The site on the DUF504 domain-containing protein posed a problem of mixed chemistry. Its strands, loops and helices set charged and polar groups among nonpolar ones, and any binder covering them had to compete with water. Here the binder was a nanobody, numbered sequentially along its chain. All structures and binding outcomes were computational estimates and have not been measured.

Target sequence: METKFELIEKELIENLYFPTEQVLEELKDRTQLKAELERAQVLGNVEHAKIKIYFEDAVSKKVVDTTVWGVTDQEIILKKGVTIPIHRIYKIV

Starting nanobody: QVQLVESGGGLVQAGGSLRLSCTASGRTFGIYYMAWFRQAPGKEREFLATVKWSTGKAYYMDSVKGRFTISRDKGKNTVYLQMDSLKPEDTAVYYCTAKLGGGNTFGYWGQGTQVTVSS

Predicted complex (target, then binder):
Amino acid sequence: METKFELIEKELIENLYFPTEQVLEELKDRTQLKAELERAQVLGNVEHAKIKIYFEDAVSKKVVDTTVWGVTDQEIILKKGVTIPIHRIYKIV
Amino acid sequence: QVQLVESGGGLVQAGGSLRLSCTASGRTFGIYYMAWFRQAPGKEREFLATVKWSTGKAYYMDSVKGRFTISRDKGKNTVYLQMDSLKPEDTAVYYCTAKLGGGNTFGYWGQGTQVTVSS
Repeated sequence: METKFELIEKELIENLYFPTEQVLEELKDRTQLKAELERAQVLGNVEHAKIKIYFEDAVSKKVVDTTVWGVTDQEIILKKGVTIPIHRIYKIV
Repeated sequence: QVQLVESGGGLVQAGGSLRLSCTASGRTFGIYYMAWFRQAPGKEREFLATVKWSTGKAYYMDSVKGRFTISRDKGKNTVYLQMDSLKPEDTAVYYCTAKLGGGNTFGYWGQGTQVTVSS
């Protein structure tokens, strides 16, 4: 599988389509990701820190550099109310 | 199309409380989350809290957890933000917003209500 992630501006994410399939097959990896997202939310709230979020829509693997403002059971909430479904996220840095 | 109308803003002394309300109308069947954001002068609009419409489960920005409570009444198509222990730093325009299922953004926004917290 190609590992290159295309940079995307957060304003363009609202136009993407996300399939229902999980990109991380292992429960351990999904659990780790969720913990990392919750820590990123704290950093975004306290320090306004940007992070890189690596994800895949229906078309390609993408990366966005932005702040995580909220995390629900199913989605992350970014600046301006843009959301990404957690099941499509590979990792954050 | 969904229309959102906020109410309950105003002037309050530091340490005080306010309750904001937001009523959704129009084609509300698709609402998946409702949320509150705020924008202080010279700052970007920031997320505060969201509620999953079907379950009522709430999620908060860490800095307001414990002071603010989001809730909803499905029968009235209304979301609330109870704000306690208000600080001058909470002064902002508060926006109600809704996200429909199938989208990647909060696509419907109210006009905002001003909250001013005096020292």

Each mutant was built from, and compared with, the best nanobody so far, termed the parent sequence.

The first mutant combined threonine 50 to tyrosine and lysine 52 to isoleucine in CDR2 with glycine 103 to serine and threonine 105 to arginine in CDR3. By the model's reckoning, it was a stronger binder than the starting sequence. Tyr50 traded packing on target Ile77 for packing on Thr72 and a hydrogen bond to the Asp73 backbone, while Ile52 gave up a salt bridge to Asp73. Position 103 still only grazed target Thr83. Arg105 added a salt bridge to target Glu14, packed against Gly81 and Val82, and hydrogen-bonded to the Lys80 backbone rather than that of Gly81. This comparison could not apportion credit, and all four mutations were carried forward.

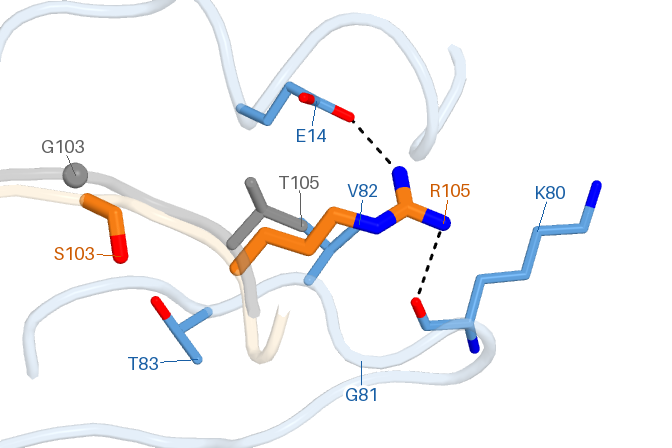
Threonine 105 to arginine and glycine 103 to serine near target Glu14 and Lys80 to Thr83, with old side chains gray, new ones orange and target residues blue. Throughout, dashed lines are the polar contacts of just the one model drawn; the text follows the consensus of the predictions, so the two can differ.

Lysine 99 to leucine, in CDR3, was expected to show weaker binding than the parent sequence. Lysine had formed a salt bridge with target Glu75 and packed on Thr83. Leucine barely reached Thr83 and offered the carboxylate no partner, which probably explained the loss.

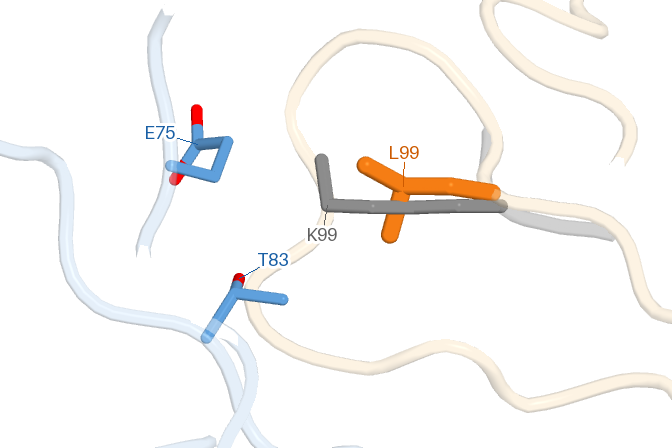
Lysine 99 to leucine, with target Glu75 and Thr83.

With arginine 105 to threonine, the nanobody was predicted to associate far less readily than the parent sequence. Threonine still packed on target Glu14 but lost the salt bridge and the contacts with Lys80, Gly81 and Val82. This reversion isolated one of the first mutations and suggested that arginine's reach and charge mattered greatly.

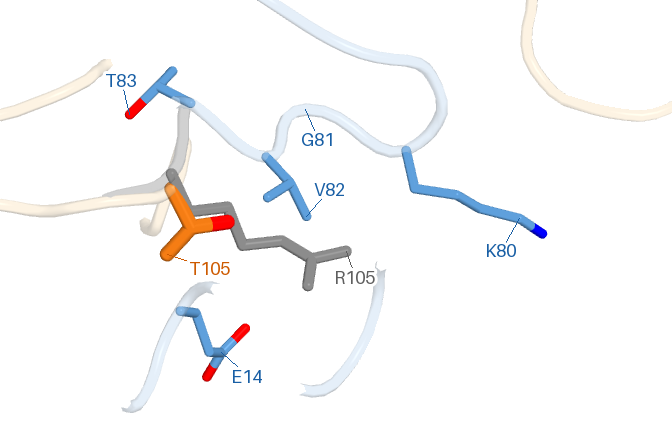
Arginine 105 to threonine, with target Glu14 and Lys80 to Thr83.

Lysine 99 to isoleucine sharply lowered the predicted affinity, and the complex could not be modelled reliably. Like leucine, isoleucine could not pair with target Glu75. The contacts did not explain why it fared worse, although branching near the backbone may have contributed.

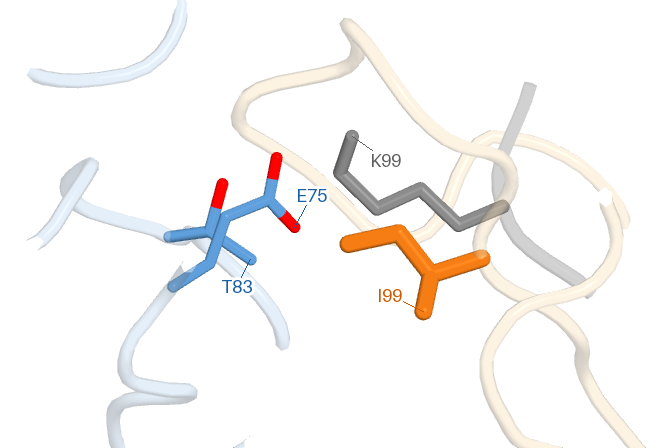
Lysine 99 to isoleucine, with target Glu75 and Thr83.

Phenylalanine 106 to aspartate, in CDR3, gave a much weaker binder by the model's estimate, with no dependable placement on the target. The ring had packed on target Ile77 and Thr83 while its backbone paired with Gly81. A short, charged side chain presumably suited this partly nonpolar patch poorly.

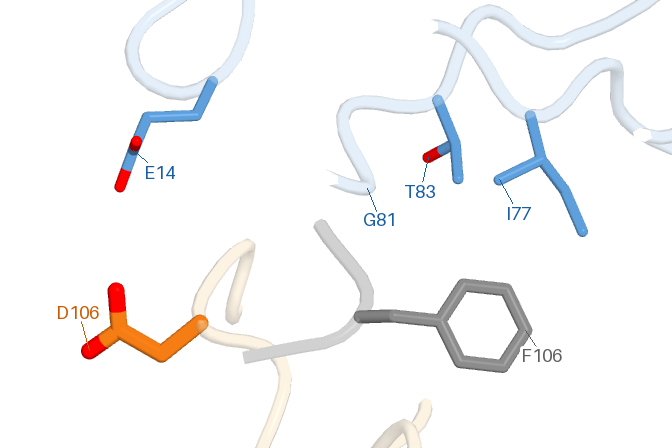
Phenylalanine 106 to aspartate, overlaid on the parent pose, with target Glu14, Ile77, Gly81 and Thr83.

The next mutant carried tyrosine 32 to lysine in CDR1, tyrosine 50 to threonine, lysine 99 to leucine and arginine 105 to proline. It was expected to bind far more weakly than the parent sequence, and its orientation was uncertain. Tyr32 had only brushed target Gln74, but the other mutations removed side chains that engaged Thr72, Asp73, Glu75 and Glu14. Their separate costs could not be resolved.

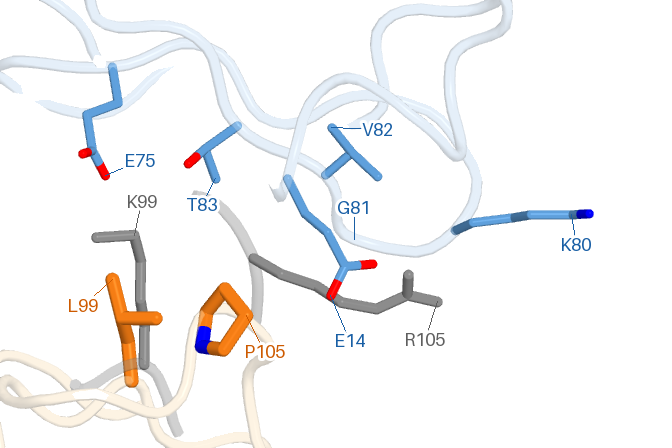
Arginine 105 to proline and lysine 99 to leucine, overlaid on the parent pose, with target Glu14, Glu75 and Lys80 to Thr83.

The lysine 99 to histidine mutant was predicted to associate much less readily, and no credible complex emerged. Histidine is shorter than lysine and mostly uncharged at neutral pH, so it was probably a poor partner for target Glu75 despite its polarity.

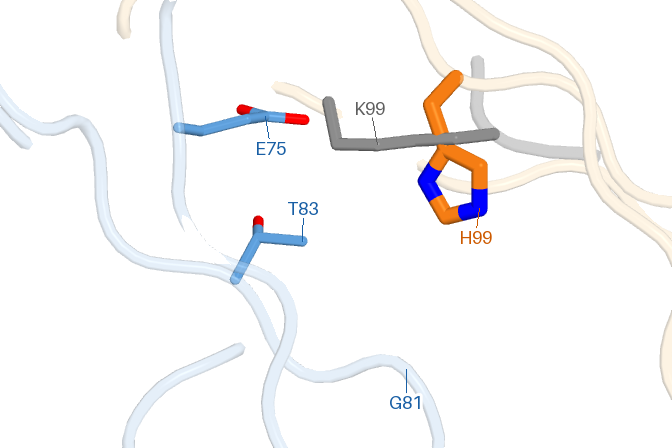
Lysine 99 to histidine, with target Glu75, Gly81 and Thr83.

Tyrosine 33 to phenylalanine, in CDR1, lowered the computed affinity. Tyrosine had packed on target Thr72 and hydrogen-bonded to Thr72 and Asp73, whereas phenylalanine packed on Ile77 instead. Nonpolar contact apparently did not compensate for the lost polar group.

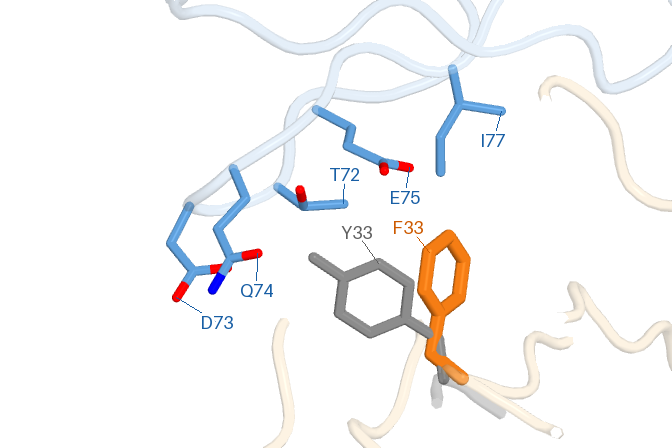
Tyrosine 33 to phenylalanine, with target Thr72 to Glu75 and Ile77.

Tyrosine 32 to phenylalanine, tyrosine 50 to proline, arginine 105 to lysine and phenylalanine 106 to methionine together made a far weaker binder in the model, without a reliable pose. Charge at 105 and nonpolar character at 106 were conserved, but the rings that had met target Thr72 and Ile77 were gone. Neither conservative mutation could be judged alone.

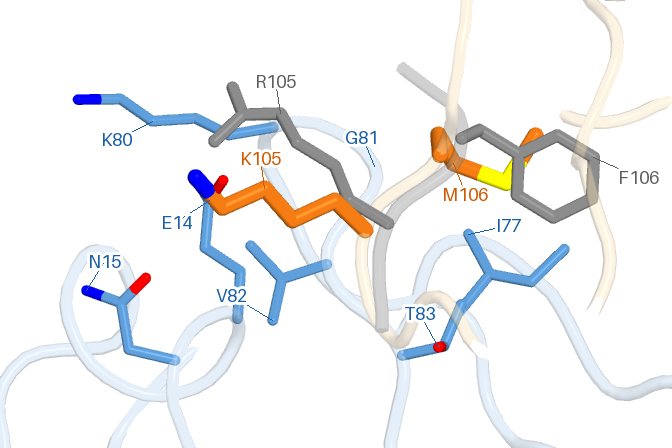
Phenylalanine 106 to methionine and arginine 105 to lysine, overlaid on the parent pose, with target Glu14, Ile77, Gly81 and Thr83.

A mutant bearing tyrosine 50 to threonine, lysine 99 to leucine, serine 103 to glycine and arginine 105 to glutamate was expected to show much weaker binding. It could not be placed with confidence. The side chains bridging to target Glu75 and Glu14 were both replaced, and the new glutamate may have repelled Glu14.

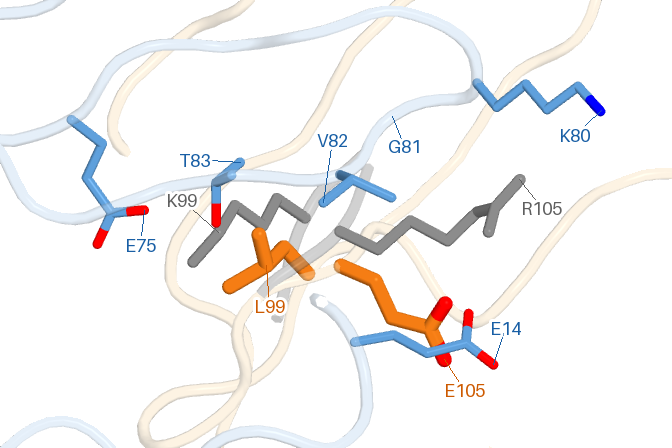
Arginine 105 to glutamate and lysine 99 to leucine, with target Glu14, Glu75 and Lys80 to Thr83.

With lysine 99 to arginine, the nanobody was predicted to associate more readily than the parent sequence. Arginine kept the salt bridge to target Glu75 and added a hydrogen bond to Thr83, and binder Asn104 gained a backbone hydrogen bond with target Glu14. The broad guanidinium group seemed to preserve the charge that leucine, isoleucine and histidine lacked while offering more donors. This mutant became the parent sequence.

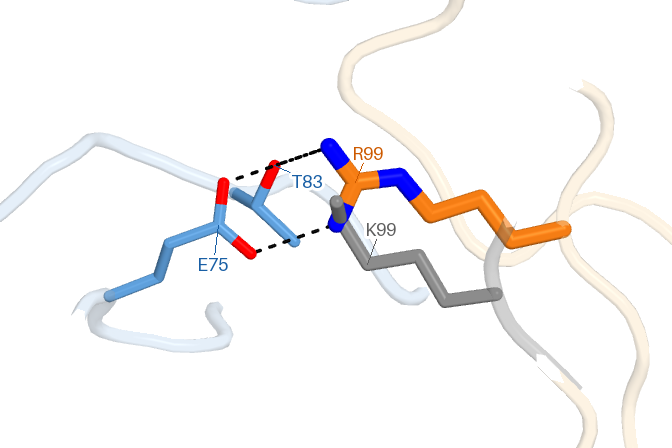
Lysine 99 to arginine, with target Glu75 and Thr83.

Combining tyrosine 50 to isoleucine, serine 103 to leucine, asparagine 104 to glutamine and phenylalanine 106 to methionine greatly lowered the predicted affinity and left the pose undefined. In the parent, Ser103 hydrogen-bonded to target Glu14, and Asn104 to the backbone of Ile13, Glu14 and Leu16. A longer amide might have disturbed that network, but the loss of the hydroxyl or either ring could also have been responsible.

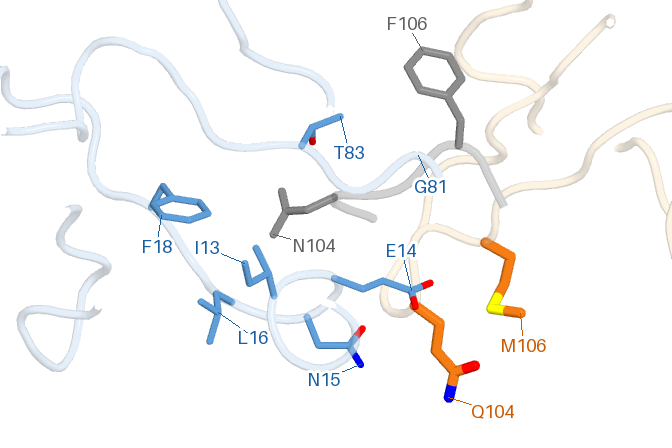
Asparagine 104 to glutamine and phenylalanine 106 to methionine, overlaid on the parent pose, with target Ile13 to Leu16, Phe18, Gly81 and Thr83.

By the model's reckoning, tyrosine 59 to lysine, in CDR2, gave a much weaker binder. Tyrosine had packed on target Thr72 and Asp73. Lysine formed a salt bridge with Asp73 but left Thr72, and binder Arg105 lost its packing on target Gly81 and Val82 while gaining a hydrogen bond to the Lys80 backbone. The new charge pair apparently could not replace the ring's packing.

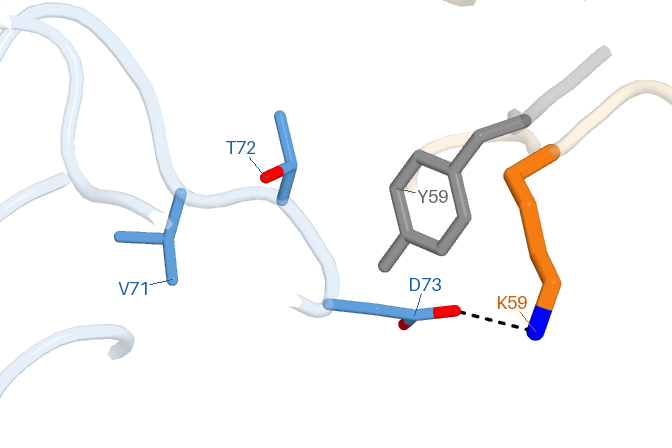
Tyrosine 59 to lysine, with target Val71, Thr72 and Asp73.

The mutant with tyrosine 59 to alanine, arginine 99 to isoleucine, arginine 105 to proline and phenylalanine 106 to tryptophan was expected to bind far more weakly, and yielded no trustworthy complex. It lacked the arginines that had paired with target Glu75 and Glu14, as well as a ring against Thr72. Whether tryptophan alone would fit beside target Ile77 remained unknown.

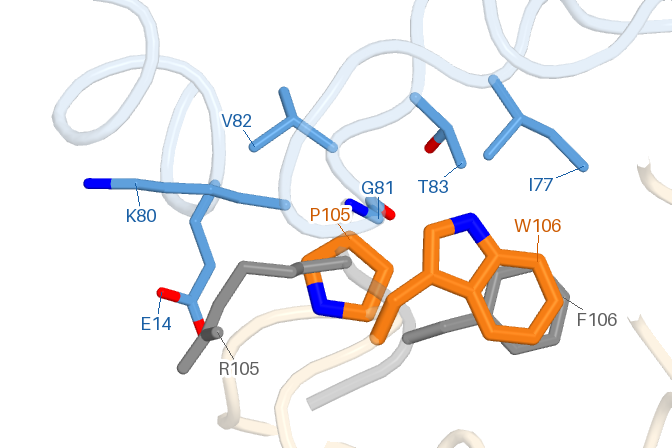
Arginine 105 to proline and phenylalanine 106 to tryptophan, overlaid on the parent pose, with target Glu14, Ile77 and Lys80 to Thr83.

With tyrosine 32 to lysine, tyrosine 50 to threonine, threonine 55 to aspartate in CDR2 and serine 103 to glycine, predicted association was much poorer than for the parent sequence. Lys32 merely grazed target Glu75, and position 55 made no steady contact before or after. Thr50 scarcely reached target Thr72 and lost the hydrogen bond to Asp73, while Gly103 lost that to Glu14. These losses were plausible causes, though framework contacts also shifted.

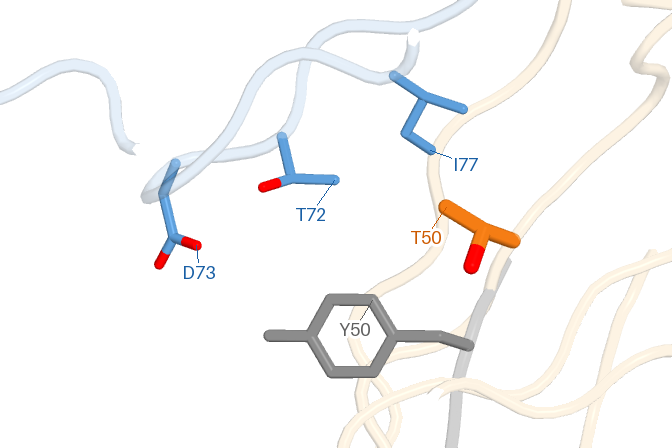
Tyrosine 50 to threonine, with target Thr72, Asp73 and Ile77.

Tyrosine 50 to arginine, tyrosine 59 to phenylalanine, arginine 99 to serine and arginine 105 to proline jointly caused a large fall in computed affinity, with no reliable binding geometry. A cation introduced near target Asp73 evidently did not offset the other changes, which again removed the partners of Glu75 and Glu14.

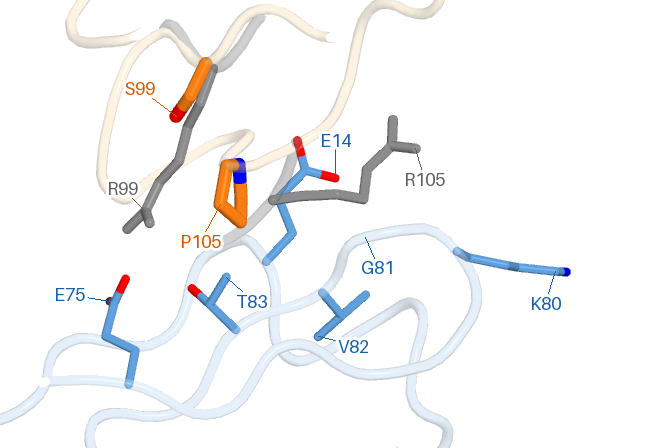
Arginine 105 to proline and arginine 99 to serine, overlaid on the parent pose, with target Glu14, Glu75 and Lys80 to Thr83.

Tyrosine 50 to phenylalanine gave a far weaker binder in the model, which could not settle on a pose. The parent's tyrosine had packed on target Thr72 and hydrogen-bonded to Asp73. Because only the hydroxyl was removed, that bond appeared important, consistent with the poor showing of every mutant that replaced Tyr50.

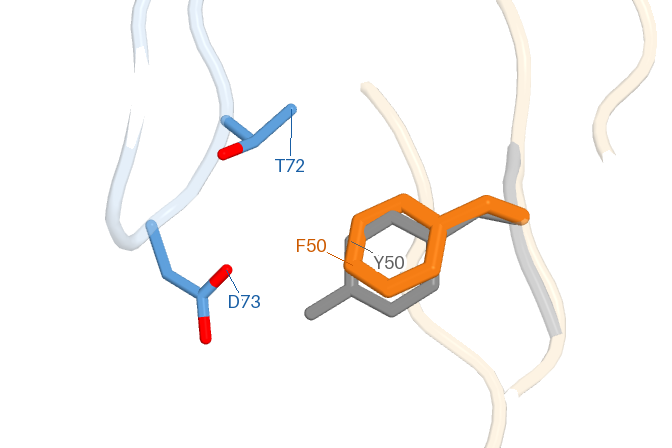
Tyrosine 50 to phenylalanine, overlaid on the parent pose, with target Thr72 and Asp73.

The tyrosine 33 to lysine mutant was expected to show stronger binding than the parent sequence. In this parent, Tyr33 no longer made steady contact with the target. Lysine formed a salt bridge with target Glu75, and binder Arg105 regained its hydrogen bond to the Lys80 backbone. Unlike phenylalanine, lysine offered a polar partner to this acidic patch, which probably explained the gain. The mutation was carried forward.

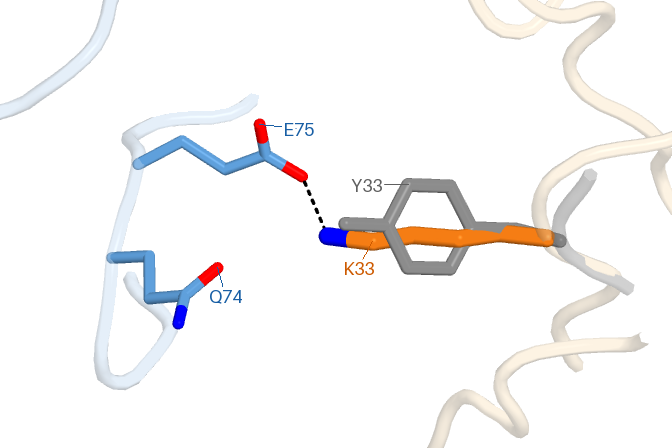
Tyrosine 33 to lysine, with target Gln74 and Glu75.

With asparagine 104 to proline, in CDR3, the nanobody was predicted to associate far less readily. Proline kept backbone hydrogen bonding with target Thr83 and packing on Glu14, but lost the bonds to Ile13, Glu14 and Leu16 and the packing on Phe18. Binder Ser103 also released target Glu14. Asparagine's amide seemed to fasten the loop to the target backbone, which proline could not do.

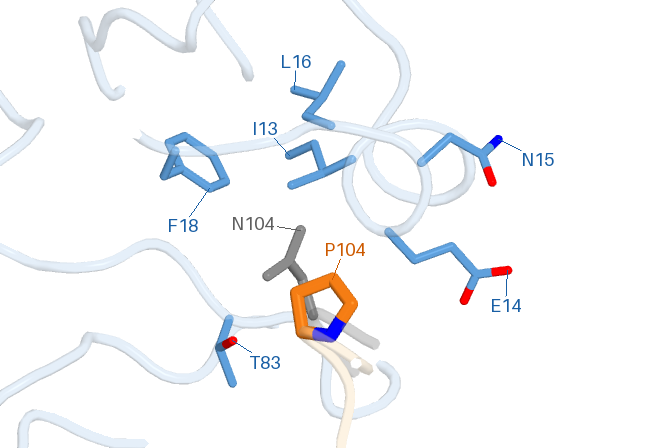
Asparagine 104 to proline, with target Ile13 to Leu16, Phe18 and Thr83.

The best design was therefore the tyrosine 33 to lysine mutant, which also retained Tyr50, Ile52, Arg99, Ser103 and Arg105. Its interface was modelled with confidence, and its predicted binding was far stronger than that of the starting nanobody.

Final nanobody: QVQLVESGGGLVQAGGSLRLSCTASGRTFGIYKMAWFRQAPGKEREFLAYVIWSTGKAYYMDSVKGRFTISRDKGKNTVYLQMDSLKPEDTAVYYCTARLGGSNRFGYWGQGTQVTVSS

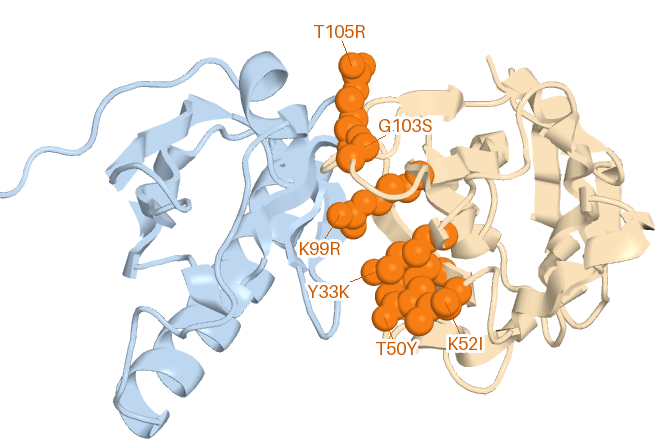
The final complex, with the target pale blue, the binder pale orange and side chains differing from the start as orange spheres.

Overall, the predictions favored long cationic side chains facing the target's glutamates: binder Lys33 and Arg99 at Glu75, and Arg105 at Glu14. Near target Thr72 and Asp73 they favored tyrosines, with a hydroxyl at binder position 50 and a ring at 59. Binder Asn104 supplied an amide for the target backbone around Ile13 to Leu16, and Phe106 a nonpolar ring for Ile77. Framework residues Phe37, Glu44, Arg45, Phe47 and Trp109 gathered around target Trp69, but were never varied, and the contributions of binder Ile52 and Ser103 were not isolated. The predictions disfavored uncharged replacements at binder positions 99 and 105, phenylalanine at 33 or 50, proline at 104, aspartate at 106, and trading the ring at 59 for lysine, even though that created a salt bridge.